The binder covers a mostly helical surface of a MerR family transcriptional regulator from Pseudomonadota. One helix presents arginines beside methionine and aromatic side chains, a neighbouring stretch offers serines, lysines and a short loop, and a helix later in the chain borders the site.

Target sequence: MKIGELSKRTGVSQRMLRYYEEFGLFRTERAANGYRIYDSSLINLVTHIKSLSSAGMKLDTIKVLLPCLRGEGSELKFVGCNEVKANLKAELDAVNLQLEELSESRNKVAKYLGELLPIEFN

The starting design is a 70-residue minibinder: DLVREAEDIMADFLIGNNISYEELERRLREVGMSPEELEKVRIGYSLFGDAMYRLFEEAMDSFERRVRAQ

Structure prediction before any mutation:
């Protein structure tokens, strides 16, 4: 299939698909006429990459973790070697830190909303 | 190609290199991103996941349209 169809089927933009390929997250084969062939098995792989990146994972981390990924669709699981555990822990810590910062911001906005002064007449 | 240069700058950040916002902004401004496009990048830099990617895509799409229209 062509890159446009892969993009439509996975919901990943063509620009992002090119980033994935250039960084080496997946490989494409070339047809005899020299253009890239996108195999249908790439739909699952790209969907996995999208799920991980949607969680905030950078592509270099995803590249390390992909060989340890098992399952299909939304039932993805990792084989839990020490390297995988360390990488997932670091990602979890990073996400938790951002969640704390966002929660603090939400609390500040809620405070301002609850402490509004009365509208001045005139 | 200015669009390709901007894509390479964004890719460098997205693959996981530790690039400060100031460095990212500087490089993108040098290739001609507008203040409007850079504001989307600034907001996206403070986010993560789909929200970050969406803002970066919007900035790149806007830049590409401007450059290709010239």
């Amino acid at each position: 299939m062509k890159i446009g169809e892969l993009s439509k089927r996975t919901g990943v933009s063509q620009r992002m698909l090119r980033y994935y390929e250039e960084f080496g997250l997946f490989r494409t084969e070339r047809a005899a006429n020299g253009y890239r062939i996108y195999d249908s098995s790439l739909i699952n792989l790209v969907t996995h990459i999208k799920s991980l990146s949607s969680a905030g994972m950078k592509l270099d981390t995803i590249k390390v973790l992909l060989p340890c990924l098992r399952g299909e669709g939304s039932e993805l699981k990792f084989v839990g070697c020490n390297e995988v555990k360390a990488n997932l822990k670091a990602e979890l810590d990073a996400v938790n830190l951002q969640l704390e910062e966002l929660s603090e911001s939400r609390n500040k906005v809620a405070k301002y909303l609850g402490e509004l002064l009365p509208i001045e007449f005139n | 190609d200015l669009v390709r240069e901007a894509e390479d700058i964004m890719a460098d950040f997205l693959i996981g290199n530790n690039i400060s916002y100031e460095e990212l902004e500087r490089r993108l401004r040098e290739v001609g991103m507008s203040p409007e496009e850079l504001e989307k990048v600034r907001i996206g830099y403070s986010l993560f996941g789909d929200a970050m990617y969406r803002l970066f895509e919007e900035a790149m799409d806007s830049f590409e349209r401007r450059v290709r229209a010239q």

At the start, the binder's first helix lies against target R15, R18, Y19 and F23. Its fourth helix runs from target S53 and S54 across to M16 and R15, and the preceding loop reaches target G56 and Q98. All structures and effects on binding described here are computed predictions, not measurements.

## Variant 1: F48S + G49H

The loop replacements F48S + G49H are predicted to impair binding, so the starting design stays. Binder F48 originally rests against target G56 and Q98, while G49 grazes target S53, S54 and G56. The variant cannot be placed reliably. Losing the ring, crowding the glycine's position, or both could be responsible.

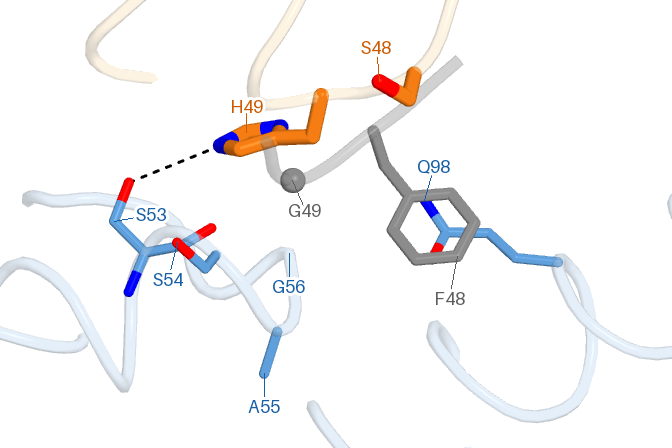
F48S + G49H near target S53, S54, G56 and Q98, with old side chains gray, new ones orange and target residues blue. The close-ups each come from a single predicted structure, whose polar contacts are dashed; the discussion ignores those that don't recur across predictions.

## Variant 2: I15T + E64Q

With I15T + E64Q, the design is predicted to bind more weakly than the start. Binder I15 contacts target F23 and shares a backbone hydrogen bond with target D60, while binder E64 forms a salt bridge with target R15. The variant gives up both hydrophobic surface and charge, and its position is too uncertain to show which matters.

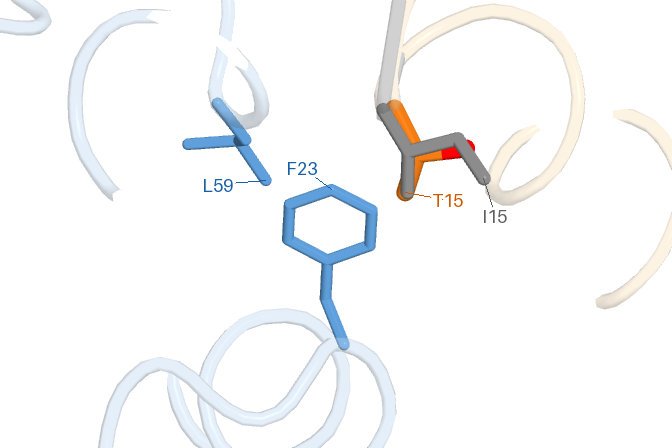
I15T beside target F23 and L59.

## Variant 3: F56M

F56M is predicted to improve binding and gives the best design so far. Neither side chain at this fourth-helix position keeps a steady contact with the target. Elsewhere, binder F13 and M52 now meet target K58, and binder L14 gains a backbone hydrogen bond with target L59. The benefit seems indirect, perhaps because flexible methionine lets the helices settle differently.

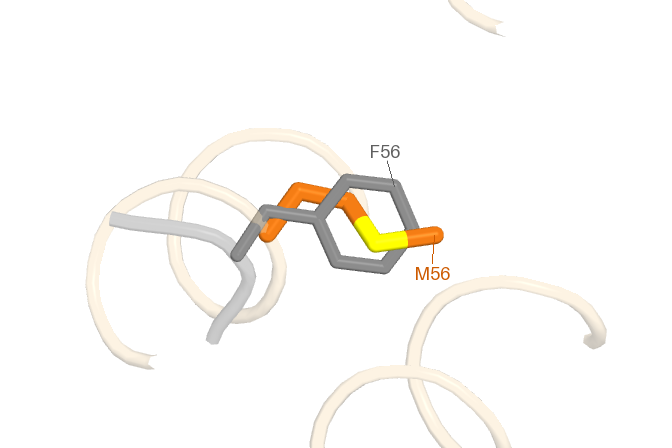
F56M, with no target residue close enough to be drawn.

## Variant 4: F48R

Adding F48R yields a design predicted to bind more tightly, and the replacement is carried forward. Arginine preserves phenylalanine's packing against target G56 and Q98. It adds a salt bridge with target E91 and hydrogen bonds to Q98 and the G56 backbone. A long side chain with a charged tip appears to suit this polar edge.

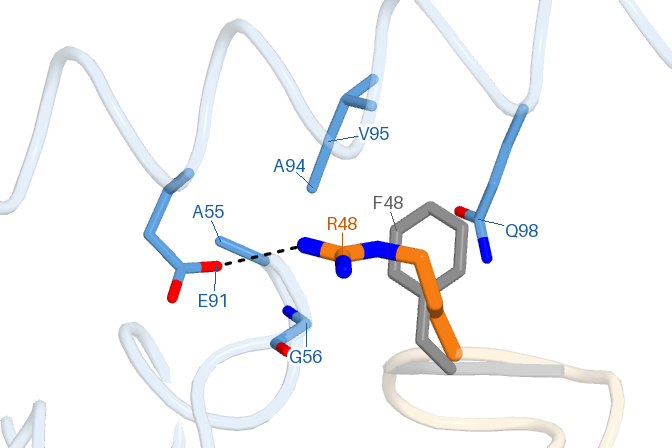
F48R among target G56, E91, V95 and Q98.

## Variant 5: G49T

G49T is predicted to impair binding severely and is dropped. The glycine sits just within reach of target S53, S54 and G56, whereas the threonine variant has no dependable placement. There may be no room for a branched side chain, or the loop may need a backbone shape that favors glycine.

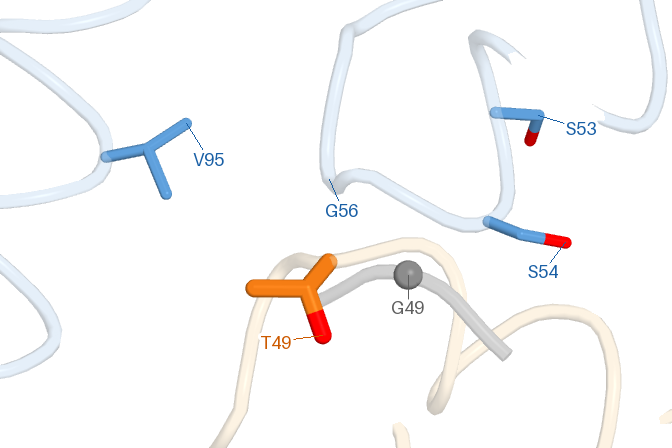
G49T near target S53, S54, G56 and V95.

## Variant 6: E7D + E57D

Together, E7D + E57D are predicted to improve binding, and both join the best design so far. Binder D7 keeps the salt bridges with target R15 and R18, and now lies against Y19 as well as hydrogen bonding to it. Binder D57 retains contacts with target S13 and M16 and adds a salt bridge with R15.

Binder M10 also reaches target Y19, and binder D50 pairs with target K50. Shorter acids may let the helices sit closer, though neither replacement can be credited alone.

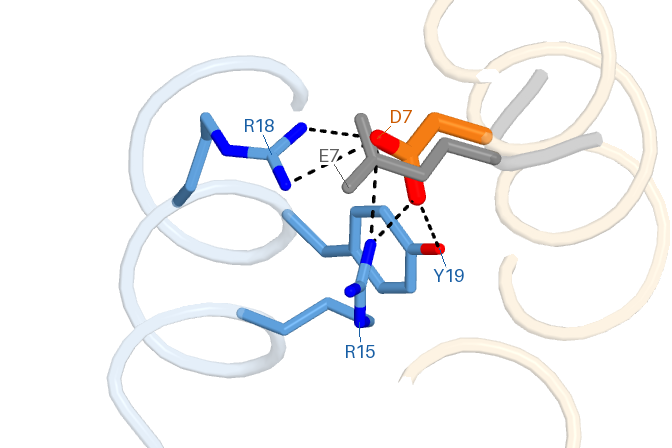
E7D beside target R15, R18 and Y19.

## Variant 7: L14Q

The L14Q variant is predicted to bind more weakly and is set aside. Glutamine keeps leucine's contacts with target M16 and Y19 and the backbone bond to L59, but binder M52 loses target K58. The local contacts explain little, although a polar amide plausibly fits these largely hydrophobic neighbours less well.

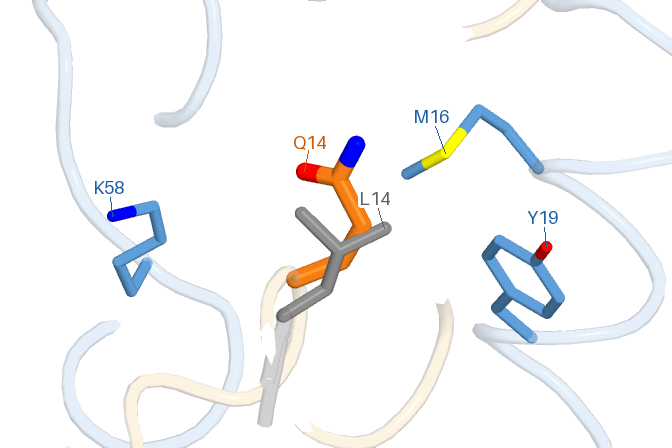
L14Q with target M16, Y19 and K58.

## Variant 8: D50V + Y53A

Much weaker binding is predicted for D50V + Y53A. In the best design so far, binder D50 bonds with target K50 and S54, while binder Y53 lies against target M16 and S53 and hydrogen bonds to the M57 backbone. The new side chains can make none of these polar bonds, which may be why no reliable complex emerges.

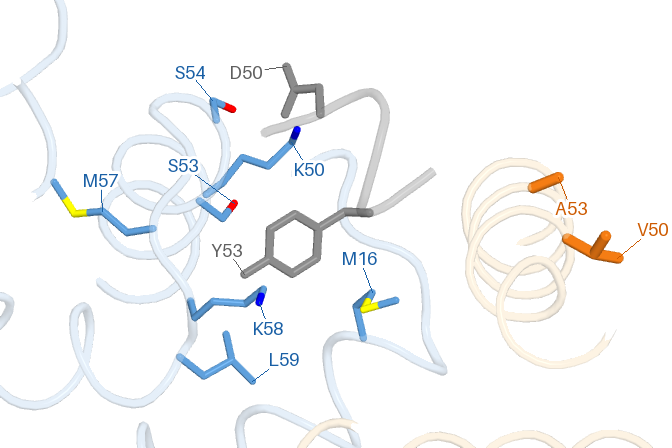
D50V + Y53A laid onto the earlier design's pose, with target M16, K50, S53, S54 and M57.

## Variant 9: D7E + R48P

D7E + R48P is predicted to impair binding greatly. Binder E7 still pairs with target R15 and R18 but loses Y19. Proline only brushes target Q98, giving up arginine's bonds to E91 and Q98, and binder D50 loses its bonds to target K50 and S54. Since earlier designs tolerate E7, a loop distorted by proline is the likelier cause, but it is not isolated.

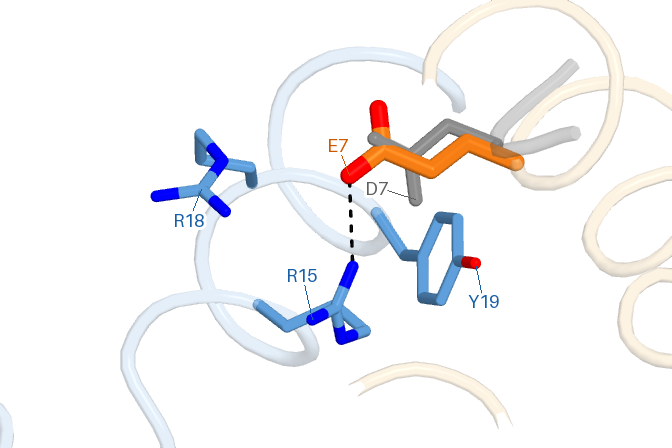
D7E beside target R15, R18 and Y19.

## Variant 10: M52I

With M52I, the design is predicted to bind far more weakly. Methionine lies along target K58, and the isoleucine variant cannot be positioned with confidence. Isoleucine is shorter and branches next to the backbone, so it may miss the lysine or disturb the fourth helix.

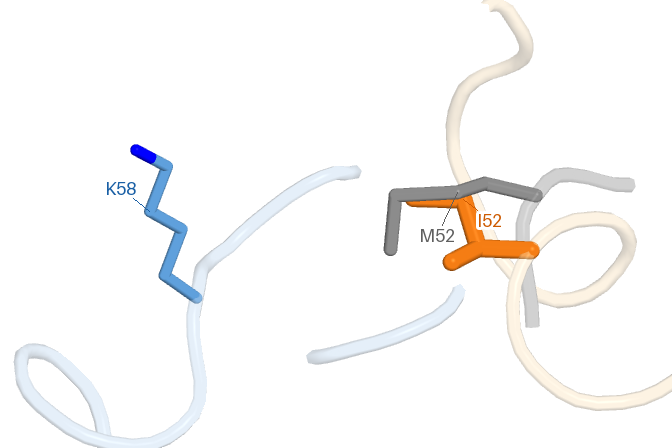
M52I next to target K58.

## Variant 11: I15V

I15V leaves predicted binding about the same, and I15 is retained. Valine preserves the contact with target F23 and the backbone bond with D60, and also touches L59. A slightly smaller hydrophobic side chain seems sufficient here.

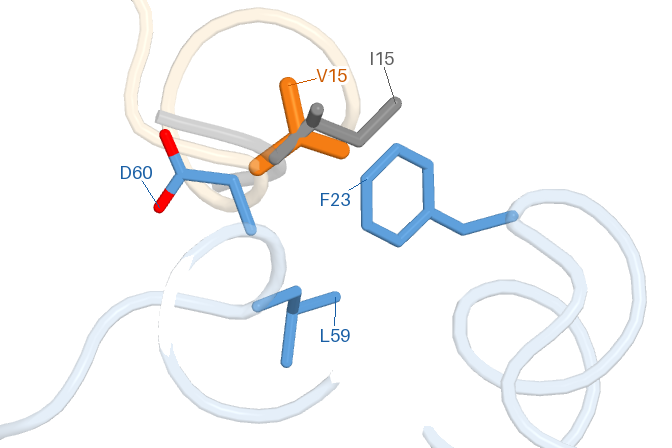
I15V among target F23, L59 and D60.

## Variant 12: Y53D + M60L

The pair Y53D + M60L is predicted to impair binding sharply. Binder L60 contacts target R15 as methionine does. Binder D53 still touches target M16 but loses S53 and the bond to the M57 backbone. Binder F13 and M52 both leave target K58, although binder D57 gains packing against target R15. The contacts point toward position 53, without separating the replacements.

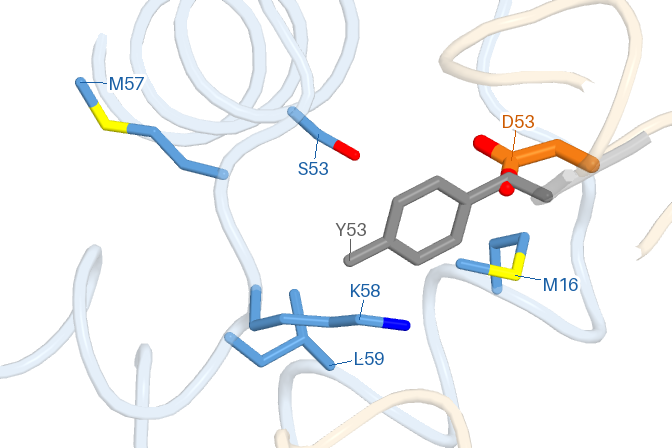
Y53D, from the paired variant, near target M16, S53, M57 and K58.

## Variant 13: Y53D

Y53D alone is also predicted to bind much more weakly, so the loss does not require M60L. Contacts with target S53 and M57 vanish again, binder F13 leaves target K58, and binder D50 loses its salt bridge with target K50. Aspartate is probably too short and too polar to fill tyrosine's place.

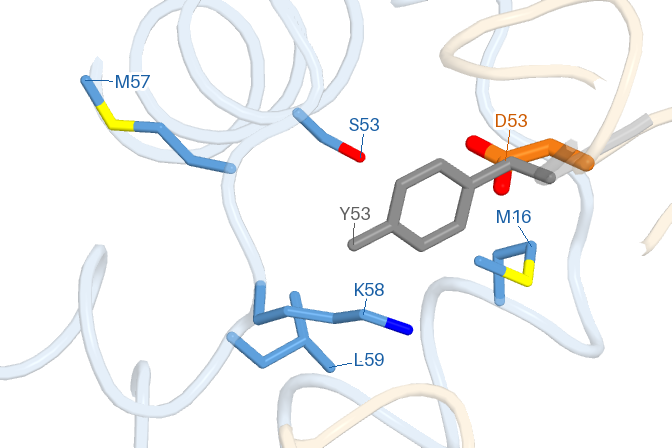
Y53D alone, near target M16, S53, M57 and K58.

## Variant 14: D7R + R48H

Weaker binding is predicted for D7R + R48H. Binder R7 pairs with target E22 in place of R15, R18 and Y19, and binder M10 also loses target Y19. Binder H48 hydrogen bonds to target Q98 and the A55 backbone and contacts G56 and V95, but lacks the E91 salt bridge. That loss, or a positive charge near the target's arginines, could account for the result.

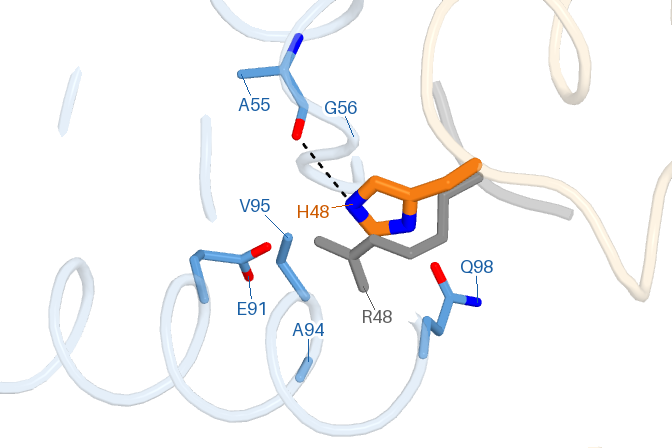
R48H among target A55, G56, E91, V95 and Q98.

## Variant 15: D61F

D61F is predicted to impair binding heavily. The aspartate forms a salt bridge with target R15, which phenylalanine scarcely reaches. Binder F13 and D50 also lose their respective links to target K58 and K50, suggesting that this charge pair helps seat the wider interface.

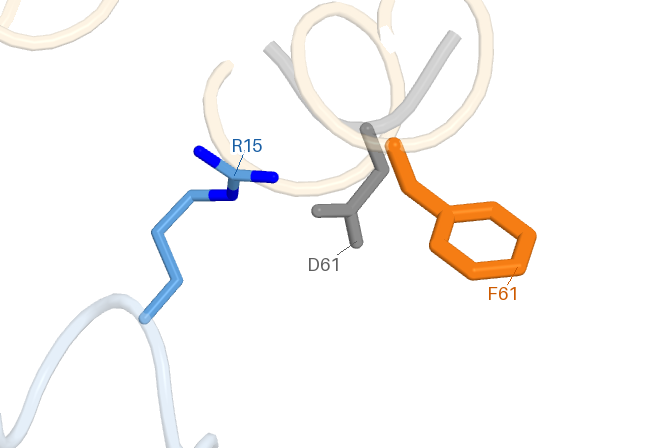
D61F beside target R15.

## Variant 16: Y53L + D61W

The Y53L + D61W variant is predicted to bind more weakly. Leucine keeps target M16 but loses S53 and M57, and tryptophan trades the salt bridge with target R15 for a glancing contact. Links from binder D7, F13 and D50 to target R18, K58 and K50 also disappear. The penalty is smaller than for D61F alone, which the contacts do not explain.

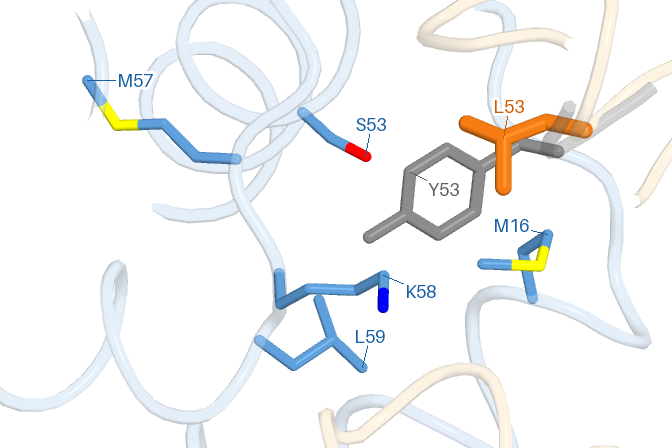
Y53L near target M16, S53 and M57.

## Variant 17: D7F

D7F makes no appreciable difference to predicted binding, so D7 stays. The ring gives up the salt bridges but spreads across target R15, R18, Y19 and E22. Binder R4 gains a salt bridge with target E22, while binder D8 comes close to that like charge. The new packing may roughly repay the lost charge pairing.

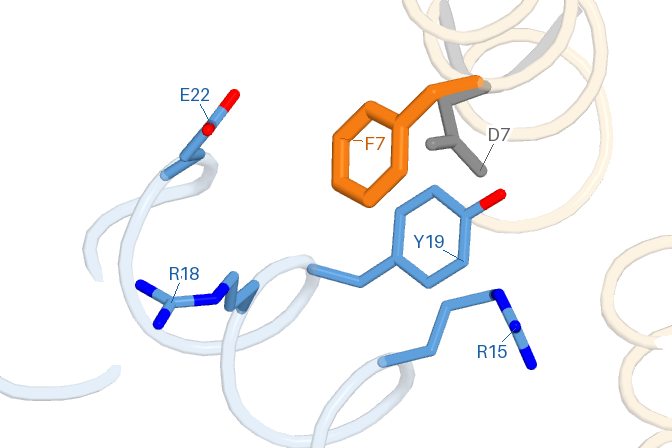
D7F among target R15, R18, Y19 and E22.

## Variant 18: G16M

Far weaker binding is predicted for G16M. This loop glycine lightly touches target K58 and D60, while methionine finds no lasting contact. Binder L14 loses its backbone bond with target L59, and binder F13 and D7 lose their links to target K58 and R18. Glycine may permit a turn that keeps the end of the first helix in place.

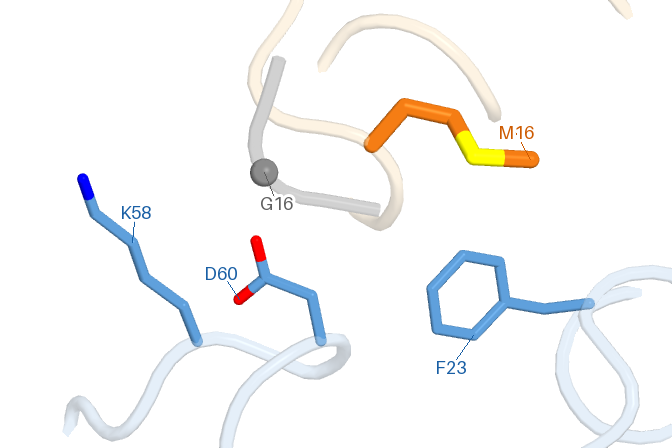
G16M near target F23, K58 and D60.

## The resulting design and what the target favors

The best design overall is variant 6, which carries E7D + F48R + F56M + E57D. It has a confidently modelled interface and is predicted to bind much more tightly than the start.

Final sequence: DLVREADDIMADFLIGNNISYEELERRLREVGMSPEELEKVRIGYSLRGDAMYRLMDEAMDSFERRVRAQ

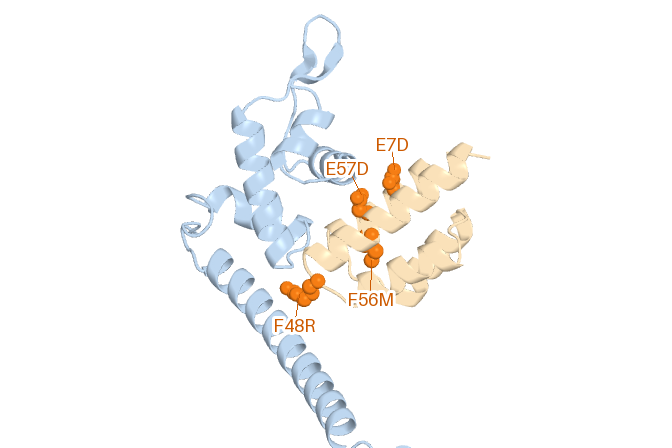
The whole final complex, with the target pale blue, the binder pale orange and the side chains of E7D, F48R, F56M and E57D as orange spheres.

The predictions favor acids around target R15, supplied by binder D7, D57, D61 and E64. Aromatic replacement of D61 is best avoided, whereas position 7 accepts phenylalanine as well as aspartate. Over target M16, Y19 and F23, they favor hydrophobic side chains, with leucine at binder position 14 and isoleucine or valine at 15.

Along target residues 50 to 58, the favored binder has an acid at 50, methionine rather than isoleucine at 52, and tyrosine at 53, which combines packing with a hydrogen bond to the target backbone. Every variant lacking that tyrosine is predicted to bind more weakly. The evidence for binder D50, D57 and E64 comes only from paired replacements.

Facing target E91 and Q98, arginine is the preferred residue at binder position 48, and methionine at 56 appears to help without direct contact. The predictions also favor keeping binder G16 and G49, where little contact is made but each larger side chain tried alone carries a heavy cost.